# Antibody mutations against a Psychromonas helix-turn-helix protein

The binder, an antibody Fv, covers a patch of helices and loops on a helix-turn-helix type 11 domain-containing protein from Psychromonas. This surface mixes acidic, basic and nonpolar side chains. All structures and binding outcomes here are in silico predictions, not measurements.

Target sequence, possibly one domain of the protein: MPISRTKTSFYRRLLLAHFIDNGINTVPKIMDEIDIPRRTAQDSIASLKDLDIVCSFKGALKDGEYIIESWGGISKGWVADNIDSMKSQLGY

Starting antibody: VH: EVQLVESGGGLVQPGGSLRLSCAASGFTLSKKKMTWVRQAPGKGLEWVSVINKGGKTHYADSVKGRFTISRHNSKNTLFLQMNSLRAEDTAVYYCARAGDYRAMDVWGQGTTVTVSS VL: DIQMTQSPSSLSASVGDRVTITCRASQSIDDFLNWYQQKPGKAPKLLIFAADSLQTGAPSRFSGSGSGTDFTLTISSLQPEDFATYYCQQGDSPPLVTFGQGTKLEIK

Numbering is sequential along each chain. Antibody residues are marked heavy or light, and other residues belong to the target. Each mutant is built on and compared with the current lead, initially the starting antibody.

## Heavy Asn52 to Asp

Problem: What does an acid do at this CDR-H2 position?

Solution: The mutation is predicted to be neutral, and the lead stays. Heavy Asn52 hydrogen-bonds to target Asp35, whereas Asp hardly reaches it. Heavy Lys33 also loses its salt bridge to Asp32. Neither contact seems essential here.

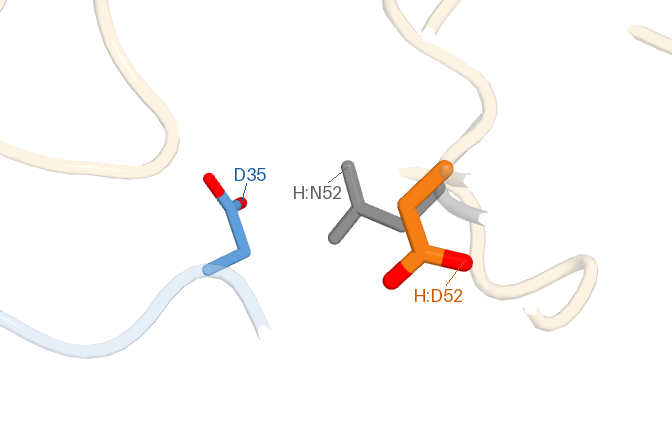
Heavy Asn52 to Asp beside Asp35, with the old side chain gray, the new one orange and target residues blue. In every panel, a dashed line is a polar contact in that particular model; the description keeps to bonds found in a majority of the models.

## Light Asp92 to Thr

Problem: How does a small, uncharged side chain fare here in CDR-L3?

Solution: Predicted affinity decreases sharply. Light Asp92 rests against target Arg38, a helix residue, and forms a salt bridge with it. Thr cannot supply that charge, a plausible cause, though the mutant yields no reliable pose to inspect.

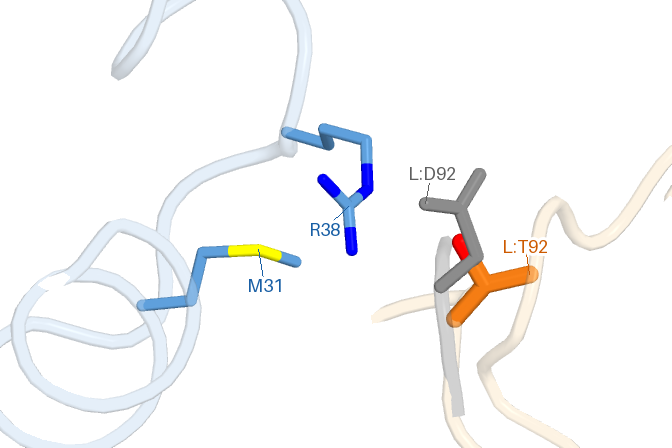
Light Asp92 to Thr, with target Met31 and Arg38.

## Light Phe32 to Trp

Problem: What follows from enlarging this CDR-L1 ring?

Solution: The mutant is a far poorer predicted binder. Light Phe32 nestles against target Pro28, Met31 and Arg38. Trp may be too bulky for that space, but its complex cannot be modelled with confidence.

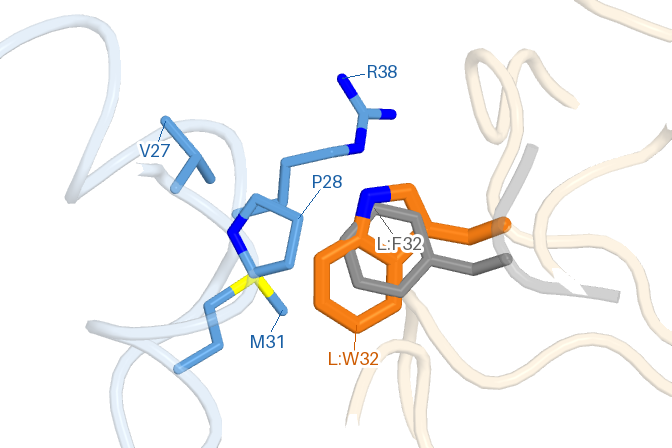
Light Phe32 to Trp among target Val27, Pro28, Met31 and Arg38.

## Light Pro94 to Asn

Problem: How does an amide compare with proline in CDR-L3?

Solution: Predicted affinity increases, and this mutant becomes the current lead. Pro makes no lasting target contact, while Asn lies against the loop residue Asp35 and hydrogen-bonds to its backbone. A short polar group appears to suit this loop. Heavy Lys53 also settles against Asp32, as heavy Lys33 loses its salt bridge there.

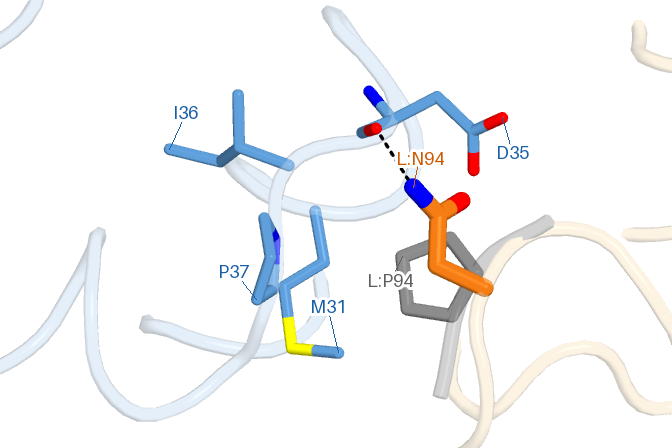
Light Pro94 to Asn, with target Met31, Asp35, Ile36 and Pro37.

## Heavy Lys33 to Ser, His58 to Arg and Tyr101 to Gln; light Phe32 to Val

Problem: What do these changes across four loops do together?

Solution: They bring a large predicted loss, with no trustworthy pose. In the lead, heavy Lys33 pairs with Asp35, heavy His58 grazes it, heavy Tyr101 rests on Pro28, and light Phe32 meets Pro28, Met31 and Arg38. Removing a positive charge and two aromatic rings from these contacts probably costs too much, but no single mutation can be blamed.

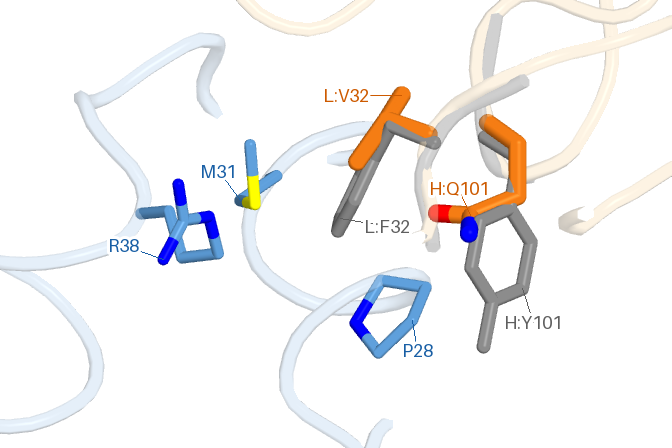
Light Phe32 to Val and heavy Tyr101 to Gln, laid onto the earlier design's pose, with Pro28, Met31 and Arg38.

## Heavy Gly99 to Ser

Problem: What does adding a small side chain in CDR-H3 do?

Solution: The mutant scores about level with the current lead, which is retained. Gly and Ser both only brush target Asp32, so the added hydroxyl seems to find little to do.

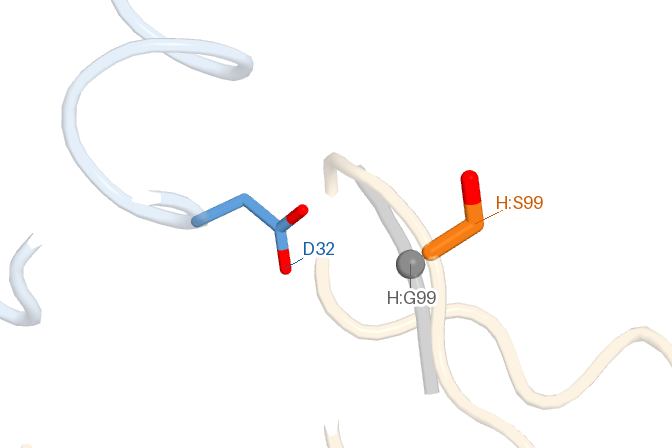
Heavy Gly99 to Ser near target Asp32.

## Light Phe32 to Met

Problem: How does a flexible nonpolar chain compare with this ring?

Solution: It scores below the current lead. Met keeps the contact with target Met31 but gives up Pro28 and Arg38, suggesting that the flat ring fills this site better. Hydrogen bonds appear to Ile36, Arg38 and Gln42, while heavy Lys53 loses its packing on Asp32 and Glu33, and light Asn94 its bond to Asp35.

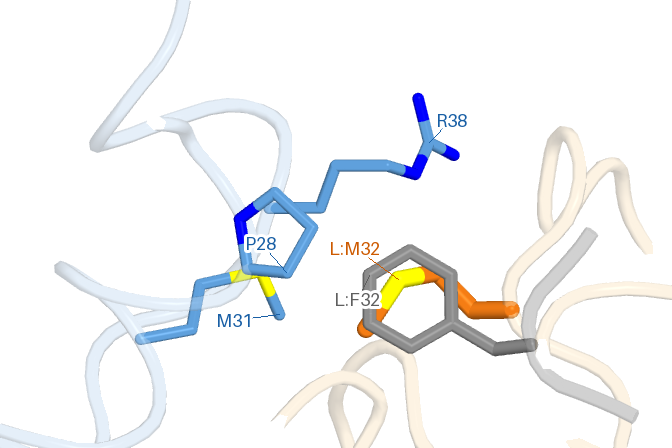
Light Phe32 to Met, with target Pro28, Met31 and Arg38.

## Heavy Asp100 to Leu

Problem: What happens when this CDR-H3 acid becomes nonpolar?

Solution: The mutation is predicted to be beneficial and is carried forward. Heavy Asp100 touches Pro28 and Lys29 but sits near the like charge of target Asp32. Leu lies against Lys29 and Asp32, probably relieving that repulsion. Heavy Lys33 regains its salt bridge to Asp32, although light Asn94 lets go of Asp35 and heavy Lys56 loses a hydrogen bond to the Gly91 backbone.

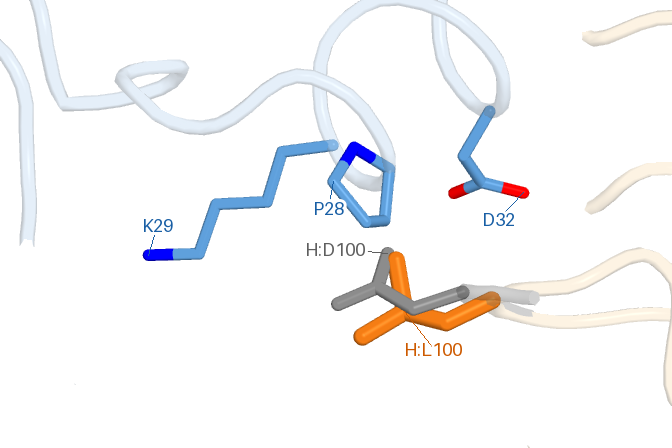
Heavy Asp100 to Leu, with target Pro28, Lys29 and Asp32.

## Heavy Gly54 to Ser, Lys56 to Ile and His58 to Tyr; light Asp52 to Ser

Problem: How do three CDR-H2 mutations and one in CDR-L2 combine?

Solution: The result is a better predicted binder, and all four enter the current lead. Heavy Ile56 rests on target Tyr92, a natural partner for a nonpolar side chain, where Lys only skimmed Gly91. Heavy Ser54 comes just within reach of Lys87 and Tyr92. Heavy Tyr58 gives up a hydrogen bond to Asp35, and light Ser52 a salt bridge to Lys62.

Elsewhere, heavy Lys33 switches its salt bridge from Asp32 to Asp35 and bonds to the Met31 backbone, and light Asp92 gains packing on Arg38. The credit cannot be divided among the four.

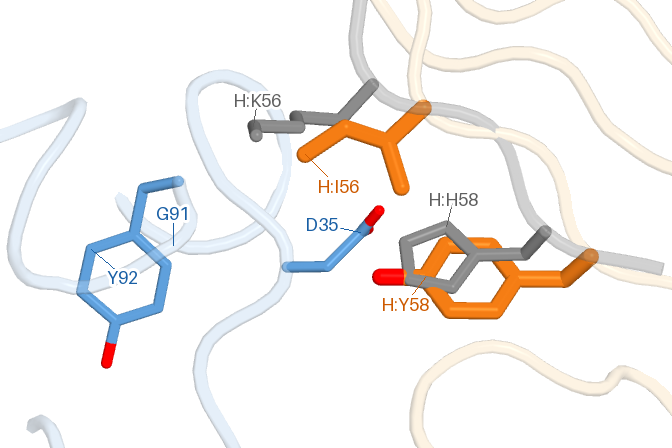
Heavy Lys56 to Ile and His58 to Tyr, with target Asp35, Gly91 and Tyr92.

## Light Asn94 to Pro

Problem: What does the original proline do in this newer background?

Solution: It scores far below the current lead. Here light Asn94 again hydrogen-bonds to the Asp35 backbone. Pro touches Asp35, Ile36 and Pro37 but cannot donate a hydrogen bond, so broader contact seems a poor substitute. Heavy Lys33 also trades its Met31 bond for a salt bridge to Asp32.

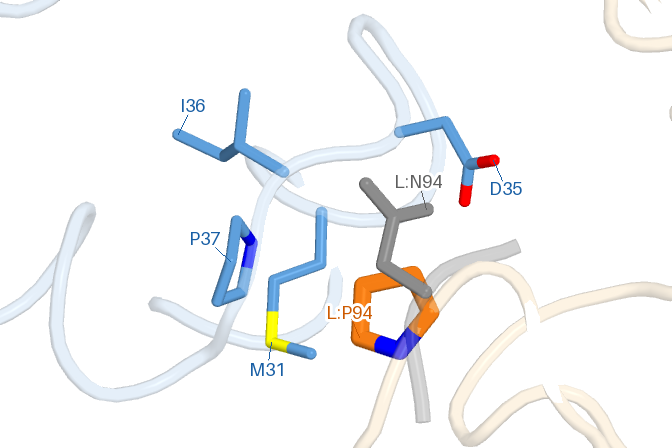
Light Asn94 to Pro, with target Met31, Asp35, Ile36 and Pro37.

## Heavy Arg102 to Ser

Problem: What comes of shortening and neutralizing this CDR-H3 residue?

Solution: Predicted affinity decreases. Heavy Arg102 forms a salt bridge with target Asp35, whereas Ser makes no persistent contact. Heavy Lys33 also loses contacts with Met31, Asp32 and Asp35. New contacts with Pro28, Asp35 and Arg38 apparently cannot replace two positive partners for Asp35.

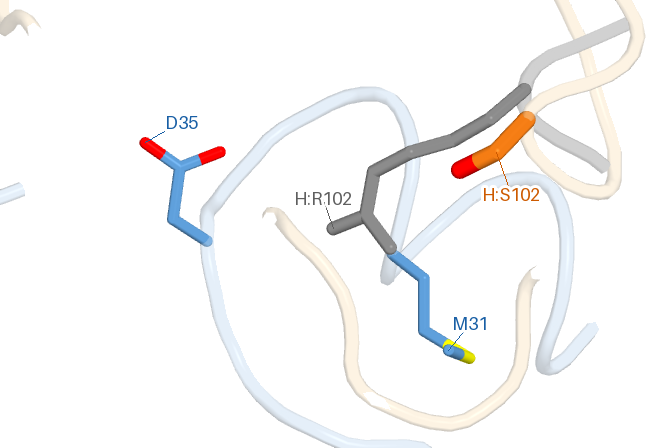
Heavy Arg102 to Ser, with target Met31 and Asp35.

## Heavy Lys31 to Asp

Problem: What does a charge reversal in CDR-H1 do?

Solution: Predicted affinity is essentially unchanged, and the lead stays. Neither side chain holds on to the target, which probably explains the tolerance. Light Asp92 loses its packing on Arg38 but keeps the salt bridge.

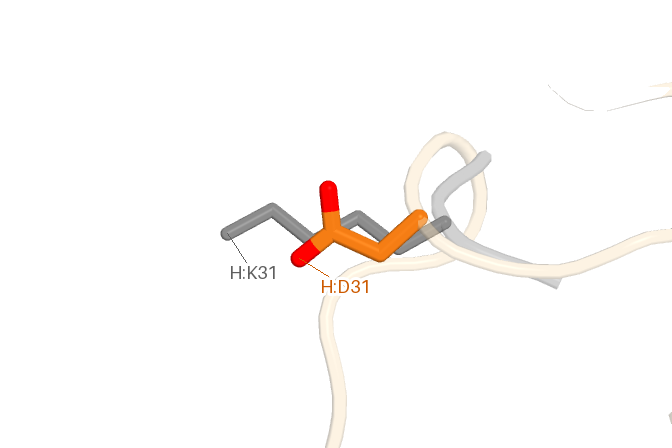
Heavy Lys31 to Asp, with no target residue close enough to be drawn.

## Light Asp92 to Tyr

Problem: How does an aromatic ring fare at this CDR-L3 position?

Solution: The mutation is predicted to be strongly deleterious. Tyr still lies against target Arg38 but cannot form a salt bridge, and light Phe32 loses Pro28 and Arg38. Light Asp30 takes up a salt bridge with Arg38, yet that seems no adequate replacement.

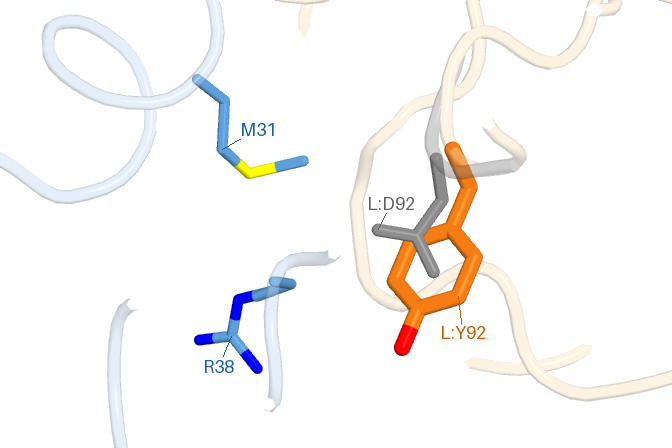
Light Asp92 to Tyr, with target Met31 and Arg38.

## Light Asp92 to Gln

Problem: What about a polar amide at the same position?

Solution: This is a large predicted loss. Gln leaves Arg38 and merely grazes Met31. Light Asp30 again pairs with Arg38, while light Phe32 loses that residue and heavy Lys33 its Met31 bond. Thr, Tyr and Gln differ in shape but all lack a negative charge, which points to charge as the requirement.

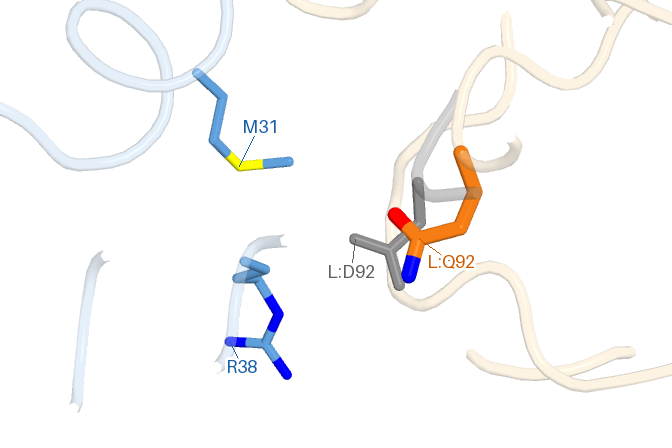
Light Asp92 to Gln, with target Met31 and Arg38.

## Light Asn94 to Ser

Problem: How does a smaller hydrogen-bonding side chain compare here?

Solution: The mutant is a poorer predicted binder. Ser bonds to the backbone of both Asp35 and Ile36, but its packing shifts from Asp35 to Ile36 and Pro37. Heavy Lys53 also stops packing on Glu33. The contacts do not clearly explain the loss, though hydrogen bonding alone appears insufficient.

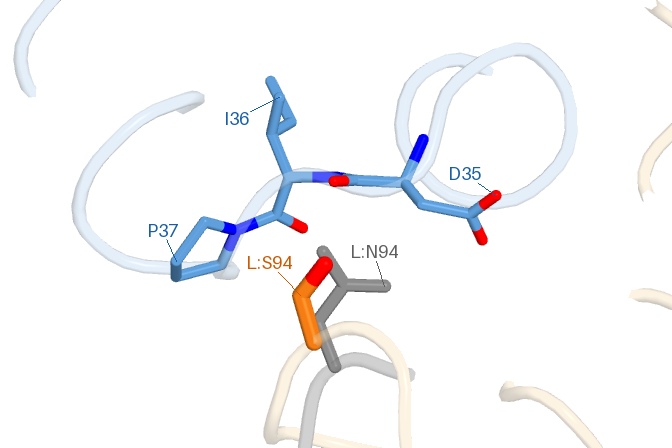
Light Asn94 to Ser, with target Asp35, Ile36 and Pro37.

## Heavy Lys33 to Asn, Ser54 to Asp, Gly99 to Tyr and Leu100 to Glu

Problem: What follows from this more acidic set of heavy-chain loops?

Solution: Predicted affinity decreases greatly. Heavy Asn33 hydrogen-bonds to Asp32 but forfeits the Asp35 salt bridge. Heavy Asp54 pairs with Lys87 yet approaches the like-charged Glu33. Heavy Tyr99 scarcely meets Asp32, and heavy Glu100 touches Pro28 in place of Lys29 and Asp32. Heavy Asn52 also loses its bond to Asp35. Added negative charge probably suits this acidic patch poorly, though the individual effects are unresolved.

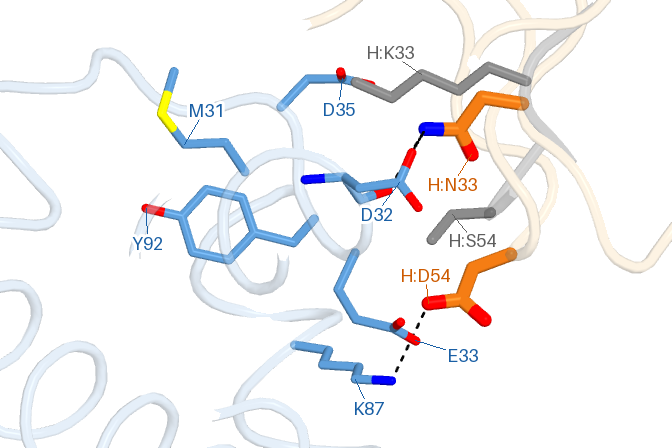
Heavy Lys33 to Asn and Ser54 to Asp, with target Met31, Asp32, Glu33, Asp35, Lys87 and Tyr92.

## Heavy Lys53 to Arg and Leu100 to Ile; light Ser52 to Tyr and Asn94 to Gln

Problem: What do three conservative swaps and a new ring do together?

Solution: The mutant scores far below the current lead. Heavy Arg53 keeps the salt bridges to Asp32 and Glu33 but stops packing on Asp32, and heavy Ile100 shifts from Asp32 to Pro28 while keeping Lys29. Light Tyr52 settles on Lys62, and light Gln94 bonds to the backbone of Asp35 and Ile36. Heavy Ile56 loses Tyr92, and heavy Lys33 its Met31 bond. Altered fit may be responsible, but the contacts identify no single cause.

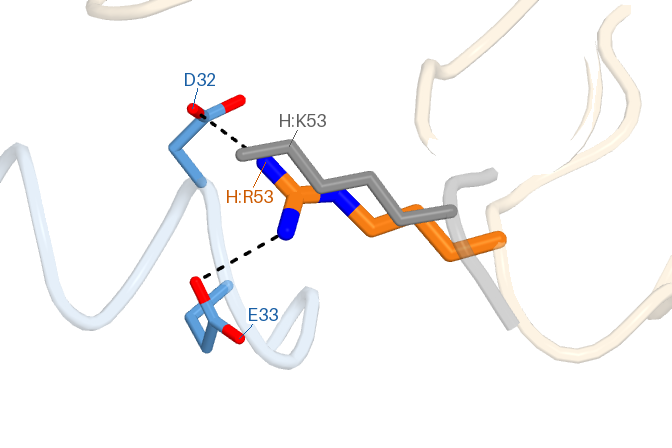
Heavy Lys53 to Arg, with target Asp32 and Glu33.

## The overall best design

The best design combines light Pro94 to Asn and Asp52 to Ser with heavy Asp100 to Leu, Gly54 to Ser, Lys56 to Ile and His58 to Tyr. It is a far better predicted binder than the starting antibody, and its interface is modelled with confidence.

Final antibody: VH: EVQLVESGGGLVQPGGSLRLSCAASGFTLSKKKMTWVRQAPGKGLEWVSVINKSGITYYADSVKGRFTISRHNSKNTLFLQMNSLRAEDTAVYYCARAGLYRAMDVWGQGTTVTVSS VL: DIQMTQSPSSLSASVGDRVTITCRASQSIDDFLNWYQQKPGKAPKLLIFAASSLQTGAPSRFSGSGSGTDFTLTISSLQPEDFATYYCQQGDSNPLVTFGQGTKLEIK

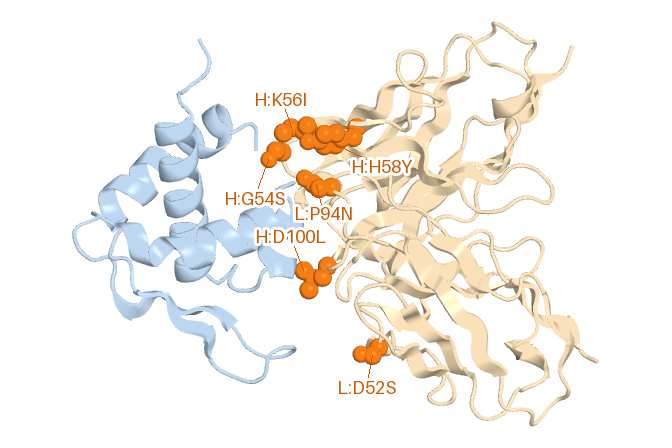
The whole final complex, with the target pale blue, the binder pale orange and side chains that differ from the start as orange spheres.

## What this target wants from a binder

Around target Arg38, the predictions favor an acid at light position 92 and Phe at light position 32, which also covers Pro28 and Met31. Along the Asp35 loop, they favor Asn at light position 94 over Pro or Ser.

The acidic patch of Asp32, Glu33 and Asp35 is met by heavy Lys33, Lys53 and Arg102, of which only heavy Arg102 is tested alone. Beside Asp32, the predictions prefer nonpolar heavy Leu100 to Asp. Heavy Tyr101 on Pro28, heavy Ile56 on Tyr92 and light Asp31 paired with Lys62 extend the interface, although their separate contributions are unknown.

Heavy positions 31, 52 and 99 tolerate the single mutations tried. The predictions argue against neutralizing light Asp92, replacing light Phe32 with a bulkier or more flexible side chain, removing positive charge near Asp35, or placing an acid next to Asp32.